# Tuning a nanobody against a Gordonia enzyme

Our target was a putative pterin-4-alpha-carbinolamine dehydratase from Gordonia, or possibly one domain of it. The site was a largely helical surface, rich in acidic side chains.

Target sequence: MSALPISESEAARSVPGPWQVADGVLVADYTTSNMVKGGEFVARIIDAAEELNHHPDIDLRYSTVHLALLTHSVGALTELDVELAQAISEIATELGLG

Starting nanobody: QVQLVESGGGLVQAGGSLRLSCAASGFTFIILDMRWYRQAPGKEREWVAAIYVKRGRTYYADSVKGRFTISRDNAKNTVYLQMNSLKPEDTAVYYCNVRARVGDEPARHYWGQGTQVTVSA

Co-folded model of the target and the binder:
């Protein structure tokens, strides 16, 4: 297991917007315009999560996707949460999401 | 760490086809996904296609969907981009990118040097 706890301030420094730490959880909200674009985003996120064997909570709505990351086996944020958030940020950029 | 070598670029007439290759090599690495980007003169680098290794899923930018196909060789650490129905606006330097884990380190992106594709009218 390569996932060691990290501080909330370290996690926050390691991720770009719209990511932030709220109540010990790494969260982001993305505007996706419509459900088709949201579905494409979610599909890419799932593949990235499978590659990392680390998974987010995903809330897909008509024009938004809400994401929450926490390492449940540790009960805290870890480097895996940051790694996945960074991968998701890259996907968002590739898809033109803000 | 991980080195990438692109090949297959060149000059082609509009409507033509090219196949790009990118071979990854190095010590003790695991590829998570492989991607193609392109950069036209005076423009920002843009994503073209991606393939995820574990599930084999492929994704494409809207501008190339239906014309380009990304694939990989299961026996080699090589990704391909088959480019059909080429247009002058596809003219760019094409870059291979892999996201890979070396040893026990967090995964990182590795970039090739690029290969030029020129599509004449």
């Amino acid at each position: 297991m390569s996932a060691l706890p990290i501080s909330e301030s370290e996690a926050a420094r390691s991720v770009p917007g719209p990511w932030q730490v709220a109540d010990g959880v790494l969260v982001a909200d993305y505007t996706t315009s419509n459900m088709v674009k949201g579905g494409e985003f979610v599909a890419r996120i799932i593949d990235a999560a499978e590659e990392l064997n680390h998974h987010p909570d995903i809330d897909l709505r008509y024009s938004t996707v809400h994401l929450a990351l926490l390492t449940h086996s540790v009960g805290a944020l870890t480097e895996l949460d940051v790694e996945l958030a960074q991968a998701i940020s890259e996907i968002a950029t590739e898809l033109g999401l803000g | 760490q991980v080195q990438l070598v692109e090949s297959g670029g060149g000059l082609v007439q509009a409507g033509g086809s090219l196949r790009l290759s990118c071979a990854a090599s190095g010590f003790t690495f695991i590829i998570l996904d492989m991607r193609w980007y392109r950069q036209a003169p005076g423009k920002e680098r843009e994503w073209v296609a991606a393939i995820y290794v574990k599930r084999g899923r492929t994704y494409y930018a809207d501008s190339v969907k239906g014309r380009f196909t990304i694939s990989r060789d299961n026996a080699k650490n090589t990704v391909y981009l088959q480019m059909n129905s080429l247009k002058p606006e596809d003219t760019a330097v094409y870059y291979c990118n892999v996201r890979a884990r070396v040893g026990d380190e967090p995964a990182r992106h590795y970039w090739g040097q690029g290969t030029q594709v020129t599509v004449s009218a």

Every structure and outcome here came from computation, and none from an experiment. Numbering runs sequentially along each chain, without an antibody scheme. Each variant was compared with its parent, the best design up to that point, and mutations always refer to the binder.

## R99N

We begin in CDR3, where Arg99 grazed the target's Ala48, Glu51, Leu52, Ala87 and Glu90. The predicted consequence of R99N was greatly weakened binding. No reliable pose emerged, perhaps because asparagine gave up both reach and positive charge near the glutamates.

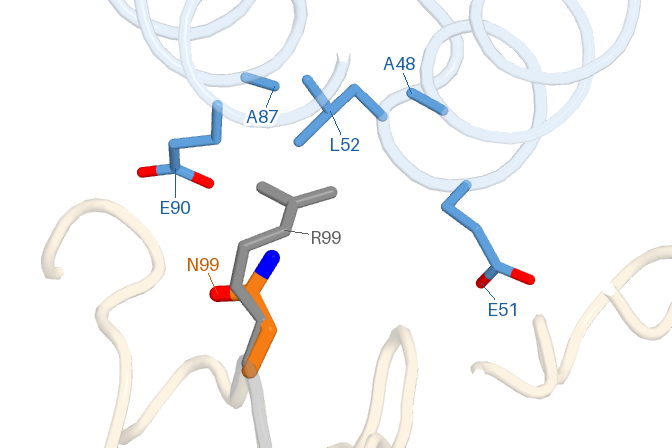
R99N on the parent's pose near target Glu51 and Glu90, with the old side chain gray, the new orange and target residues blue. Throughout, dashed lines are the polar contacts of just the one model drawn; the discussion ignores those that don't recur across predictions.

## L32Y

Over in CDR1, Leu32 rested against the target's Glu51. L32Y left the modelled hold much looser. The binder found no dependable position, suggesting that the ring was too bulky here.

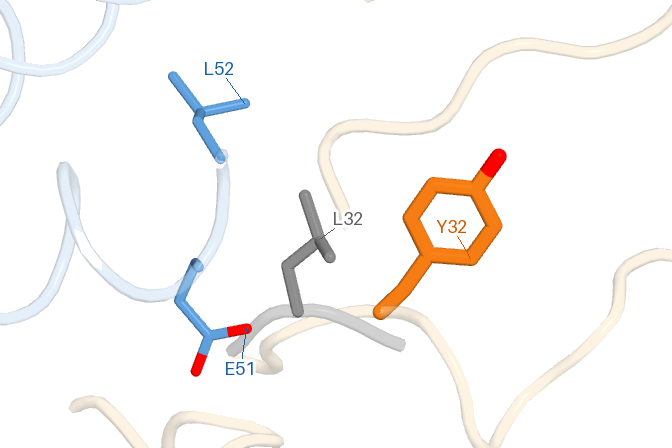
L32Y beside target Glu51 and Leu52.

## Y59K

Tyr59, in CDR2, lay across the target's Ala43, Arg44 and Asp47, hydrogen-bonding to Asp47 and the Ala43 backbone. With Y59K, the complex was expected to form far less readily. Its pose was uncertain; a flexible lysine probably could not replace that broad ring and its hydroxyl.

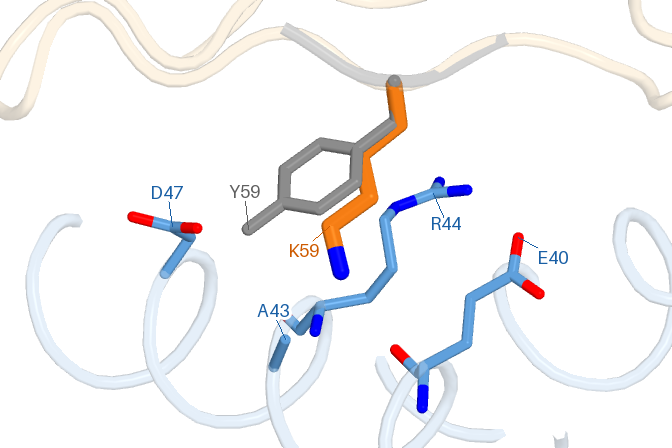
Y59K on the parent's pose, with target Ala43, Arg44 and Asp47.

## L32Y and K54D

This variant paired L32Y, beside the target's Glu51, with K54D in CDR2, where Lys54 leaned on target Glu50 and hydrogen-bonded to both glutamates. The prediction placed it far below the parent, without a trustworthy pose. Aspartate might repel these acids, but L32Y alone had already done comparable damage.

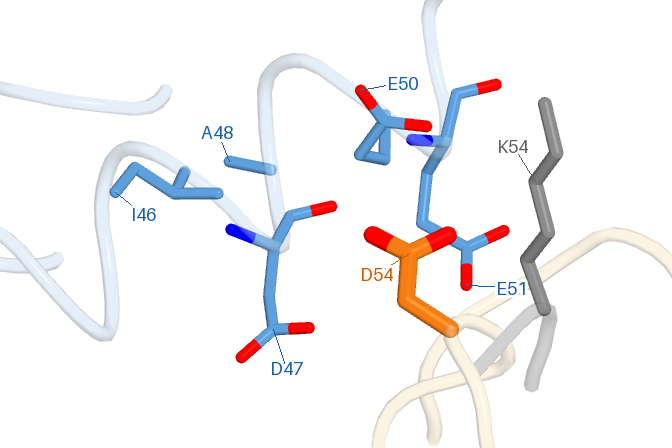
K54D on the parent's pose near target Asp47, Glu50 and Glu51.

## Y52N

Tyr52, also in CDR2, hydrogen-bonded to the target's Arg44 and touched Arg44, Asp47 and Ala48. Y52N brought a sharp weakening of predicted binding. Asparagine still touched Asp47 and bonded to Glu51, but lost Arg44, as did the binder's Trp47. New framework salt bridges to target Lys37 and Glu40 apparently could not compensate.

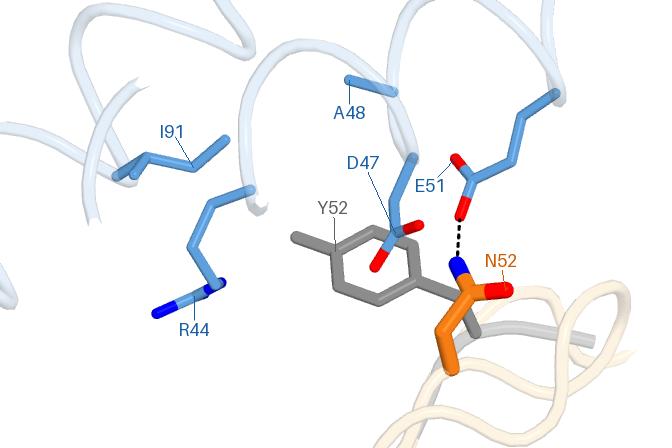
Y52N among target Arg44, Asp47, Ala48 and Glu51.

## R57S

Nearby, Arg57 pressed against the target's Asp47 without forming a salt bridge. R57S tightened the computed hold, and this variant became the parent. Serine hydrogen-bonded to Asp47, so a short donor seemed to suit this spot better than a long cation.

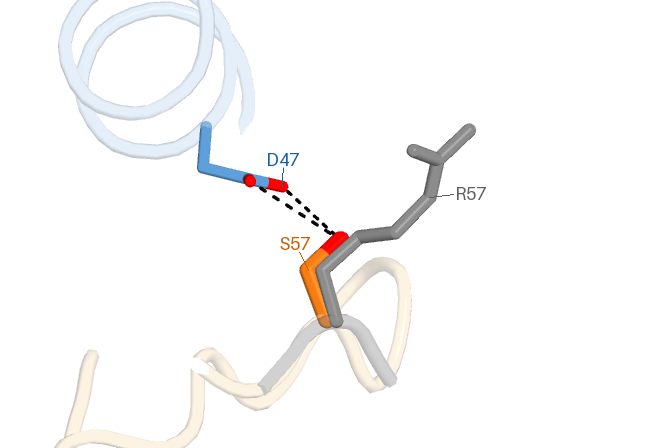
R57S beside target Asp47.

## Y52I

Back to Tyr52, which still bonded to the target's Arg44 and touched Asp47. With Y52I, the complex was predicted to form much less readily. Isoleucine met Asp47 and Glu51 but had no hydroxyl for Arg44, and the binder's Tyr59 lost its packing against target Ala43. Hydrophobicity alone appeared insufficient.

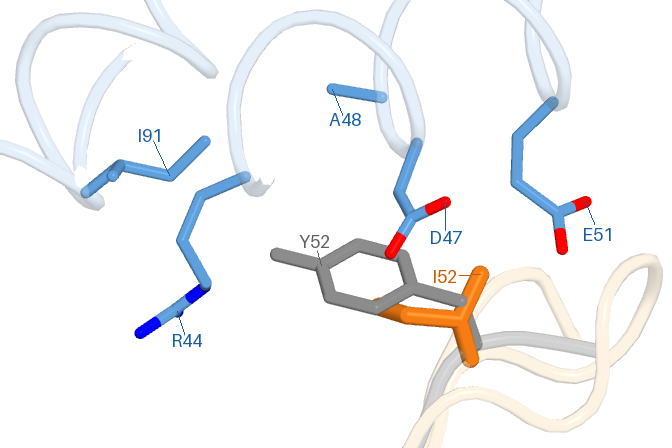
Y52I among target Arg44, Asp47 and Glu51.

## Y52L and P106G

Here Y52L replaced the same Arg44-binding tyrosine, while P106G replaced a CDR3 proline that brushed the target's Glu83. The model ranked the pair well below the parent. Leucine kept only Asp47, and glycine made no lasting contact. Their effects were inseparable, though the missing Arg44 bond echoed the other replacements of Tyr52.

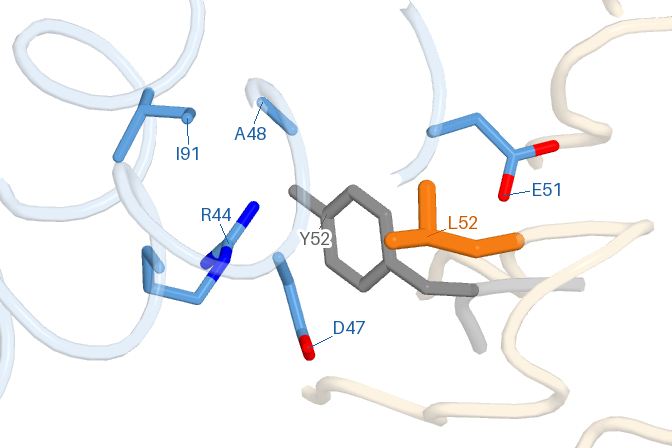
Y52L near target Arg44 and Asp47.

## E105A

Glu105, in CDR3, had no persistent contact with the target. E105A essentially preserved predicted binding, and the parent stayed. Alanine made no steady contact either, so this charge probably lay too far away to matter.

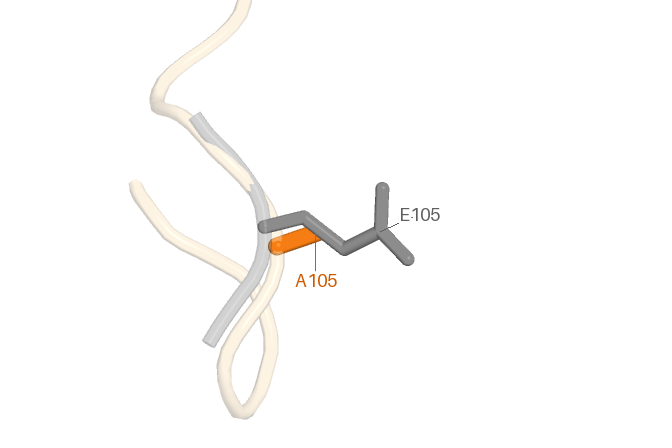
E105A, with no target residue close enough to draw.

## L32F

Next, L32F replaced the leucine lying against the target's Glu51. It left the modelled grip looser. Phenylalanine made no stable contact, the binder's Arg35 lost its salt bridge to target Glu90, and binder Asp33 came near the like-charged Glu51. The ring may have nudged the nanobody out of register.

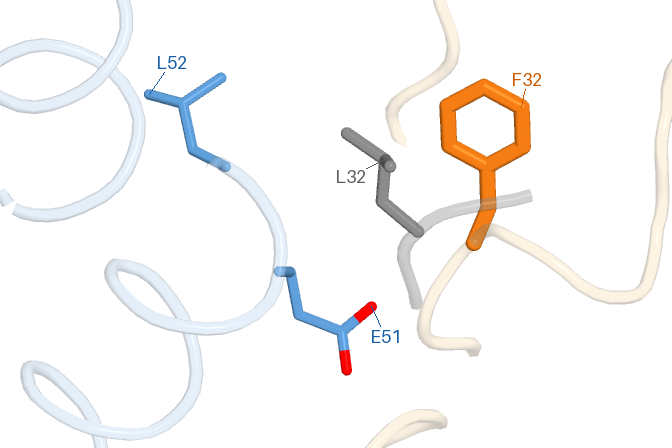
L32F beside target Glu51 and Leu52.

## V53S and P106R

V53S changed a CDR2 residue whose backbone bonded to the target's Glu51, and P106R changed the proline skimming target Glu83. The complex was expected to form more readily, and both mutations were carried forward.

Ser53 kept the backbone bond. Arg106 reached new ground on the target, forming a salt bridge with Glu79, bonding to Ser14 and lying against Val82. That made arginine the likelier contributor, although neither mutation was tested alone.

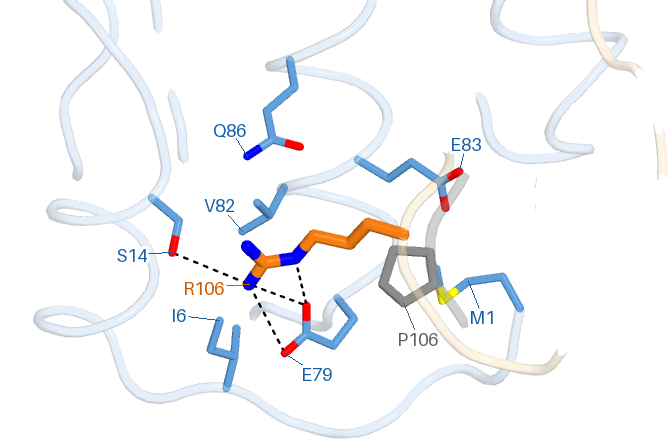
P106R with target Ser14, Glu79, Val82 and Glu83.

## L32I and R101E

L32I altered the leucine at the target's Glu51, while R101E altered a CDR3 arginine that touched target Met1 and formed a salt bridge with Glu83. The prediction put this variant far beneath the parent, with no credible pose. Charge reversal opposite Glu83 was a plausible cause, but isoleucine's branching could also have contributed.

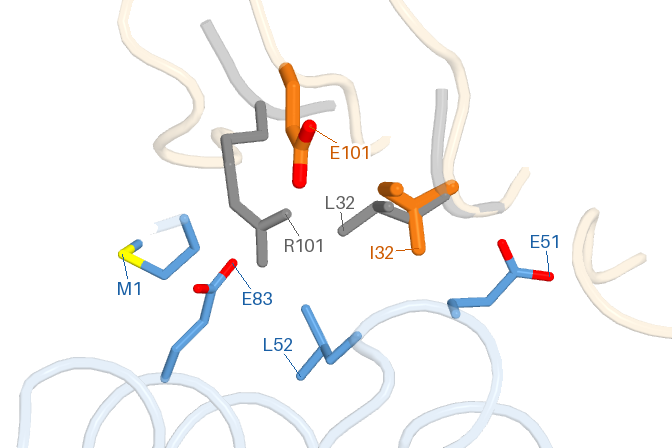
L32I and R101E on the parent's pose, with target Met1, Glu51, Leu52 and Glu83.

## Y59T and R106W

Y59T replaced the ring spanning the target's Ala43, Arg44 and Asp47, and R106W replaced the arginine contacting its Ser14, Glu79 and Val82. Together they greatly weakened predicted binding. The pose was unresolved, and losing either the ring or the charge might have been responsible.

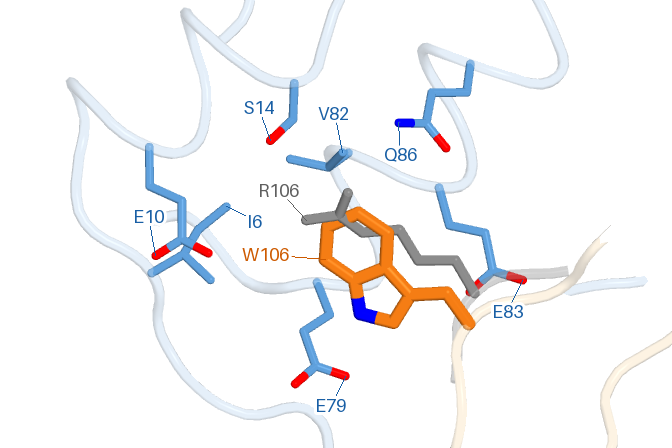
R106W near target Ser14, Glu79 and Val82.

## D104M

Asp104, in CDR3, only just reached the target's Met1 and Ser2. D104M left the computed hold about as it was, and was not kept. Methionine found no steady partner, suggesting that this position was peripheral.

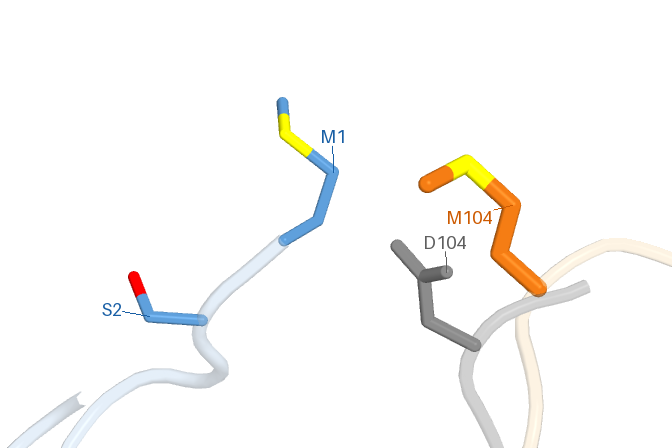
D104M near target Met1 and Ser2.

## H109S

Further along CDR3, His109 rested against the target's Glu90 and hydrogen-bonded to it. With H109S, the complex was predicted to form about as readily, so the parent remained. Serine retained the hydrogen bond, which seemingly mattered more than the ring.

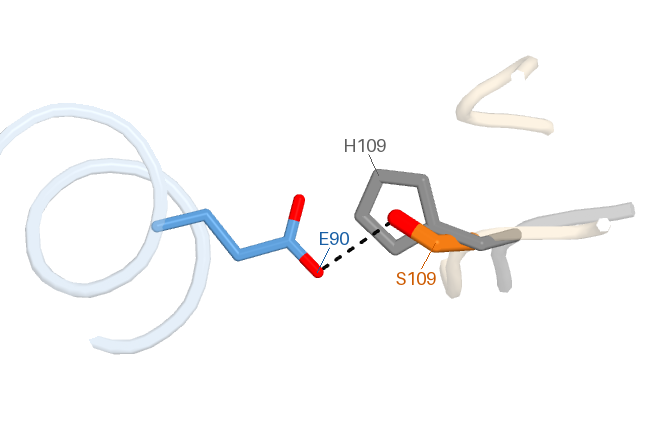
H109S beside target Glu90.

## L32V and R55S

L32V shortened the leucine at the target's Glu51, and R55S replaced a CDR2 arginine that formed a salt bridge with target Asp47 and touched Glu50. The model placed this pair far below the parent. Valine had no lasting contact, serine merely grazed target Arg44, and the binder's Lys54 lost its salt bridge to Glu50. Either shortening could have loosened this edge of the interface.

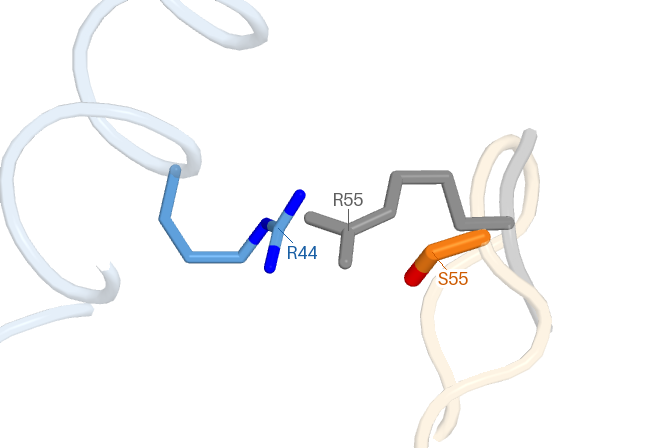
R55S near target Arg44, with the old binder laid onto the new pose.

## R99K

Arg99 still sat loosely among the target's Ala48, Leu52, Ala87 and Glu90. R99K strengthened predicted binding and gave us a new parent. Lysine formed a salt bridge with Glu90, and the binder's Leu32 gained contact with target Leu52. Unlike asparagine, lysine kept the charge, and its smaller tip probably fitted better than arginine's.

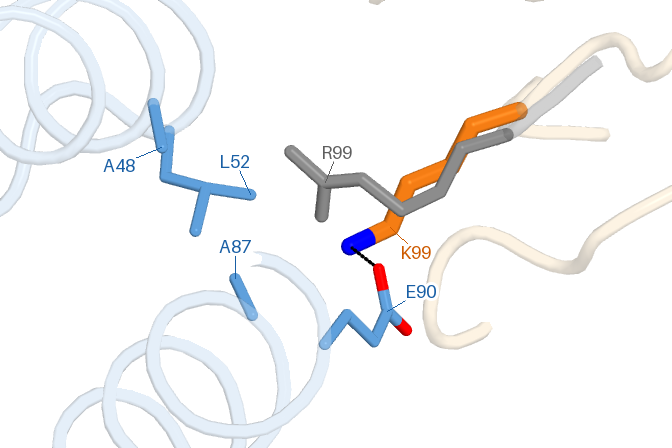
K99 replacing arginine (R99K) among target Ala48, Leu52, Ala87 and Glu90.

## Y59S and K99G

Y59S removed the ring over the target's Ala43, Arg44 and Asp47, while K99G removed the side chain paired with its Glu90. The expected hold was much looser, and no convincing pose appeared. Both positions had been sensitive on their own, so neither could take sole blame.

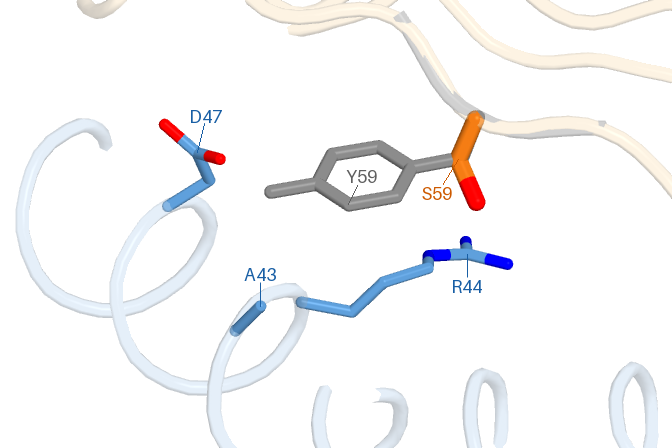
Y59S on the parent's pose, with target Ala43, Arg44 and Asp47.

## L32Y in the Lys99 parent

Leu32 now nestled against both Glu51 and Leu52 of the target. With L32Y, the complex was predicted to form far less readily. Tyrosine only skimmed Glu51, and the binder lost the links from Arg35 to target Glu90 and from Ala107 to target Glu83. Phenylalanine had broken those same links, suggesting that a ring here displaced distant contacts.

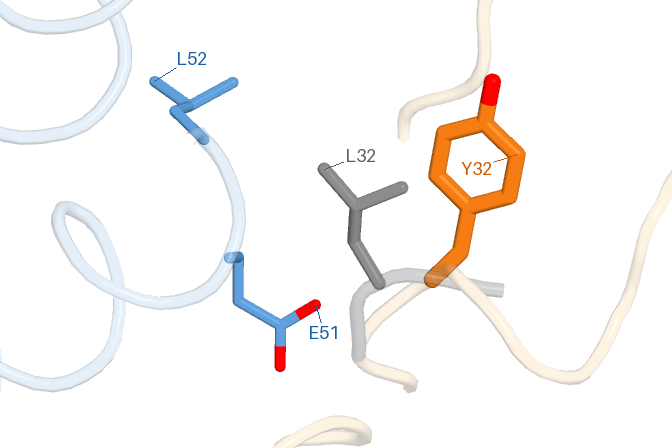
L32Y with target Glu51 and Leu52.

## What the target wanted

The best design carried V53S, R57S, R99K and P106R. It was predicted to bind far better than the starting nanobody, with a confidently modelled interface.

Final sequence: QVQLVESGGGLVQAGGSLRLSCAASGFTFIILDMRWYRQAPGKEREWVAAIYSKRGSTYYADSVKGRFTISRDNAKNTVYLQMNSLKPEDTAVYYCNVKARVGDERARHYWGQGTQVTVSA

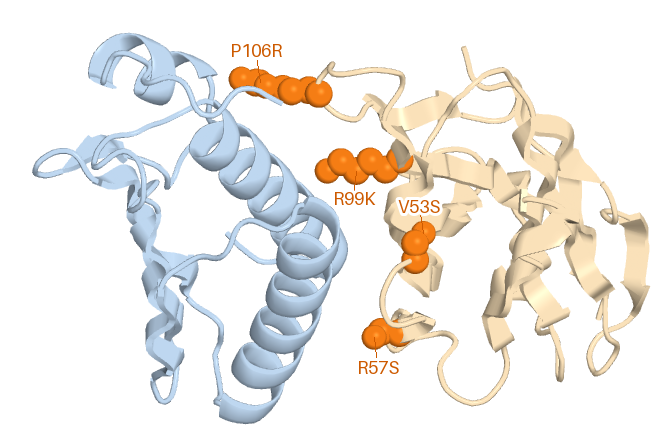
The final complex, with the target pale blue, the binder pale orange and side chains changed from the start as orange spheres.

So what did the predictions favor? First, they favored tyrosines at binder positions 52 and 59, covering the target's Arg44 and Asp47 with both rings and hydrogen bonds. Position 32 did best with leucine against target Glu51 and Leu52, and position 57 with a small donor for Asp47.

Second, they favored well-placed positive charge. Lysine at 99 paired with the target's Glu90, while Arg35, Arg55 and Arg101 of the binder engaged target Glu90 and Glu94, Asp47, and Glu83, respectively. Arg106 ended up against target Glu83 and Gln86, so its exact partners were less certain. The framework's Tyr37 and Trp47 supported the interface at target Glu94, though neither was varied.

Positions 104 and 105 tolerated the changes tried, and serine sufficed at 109. The predictions argued against rings at 32, replacing either key tyrosine, and short neutral residues at 99. Acids at 54 or 101 also looked unfavorable, although they were only tried alongside other mutations.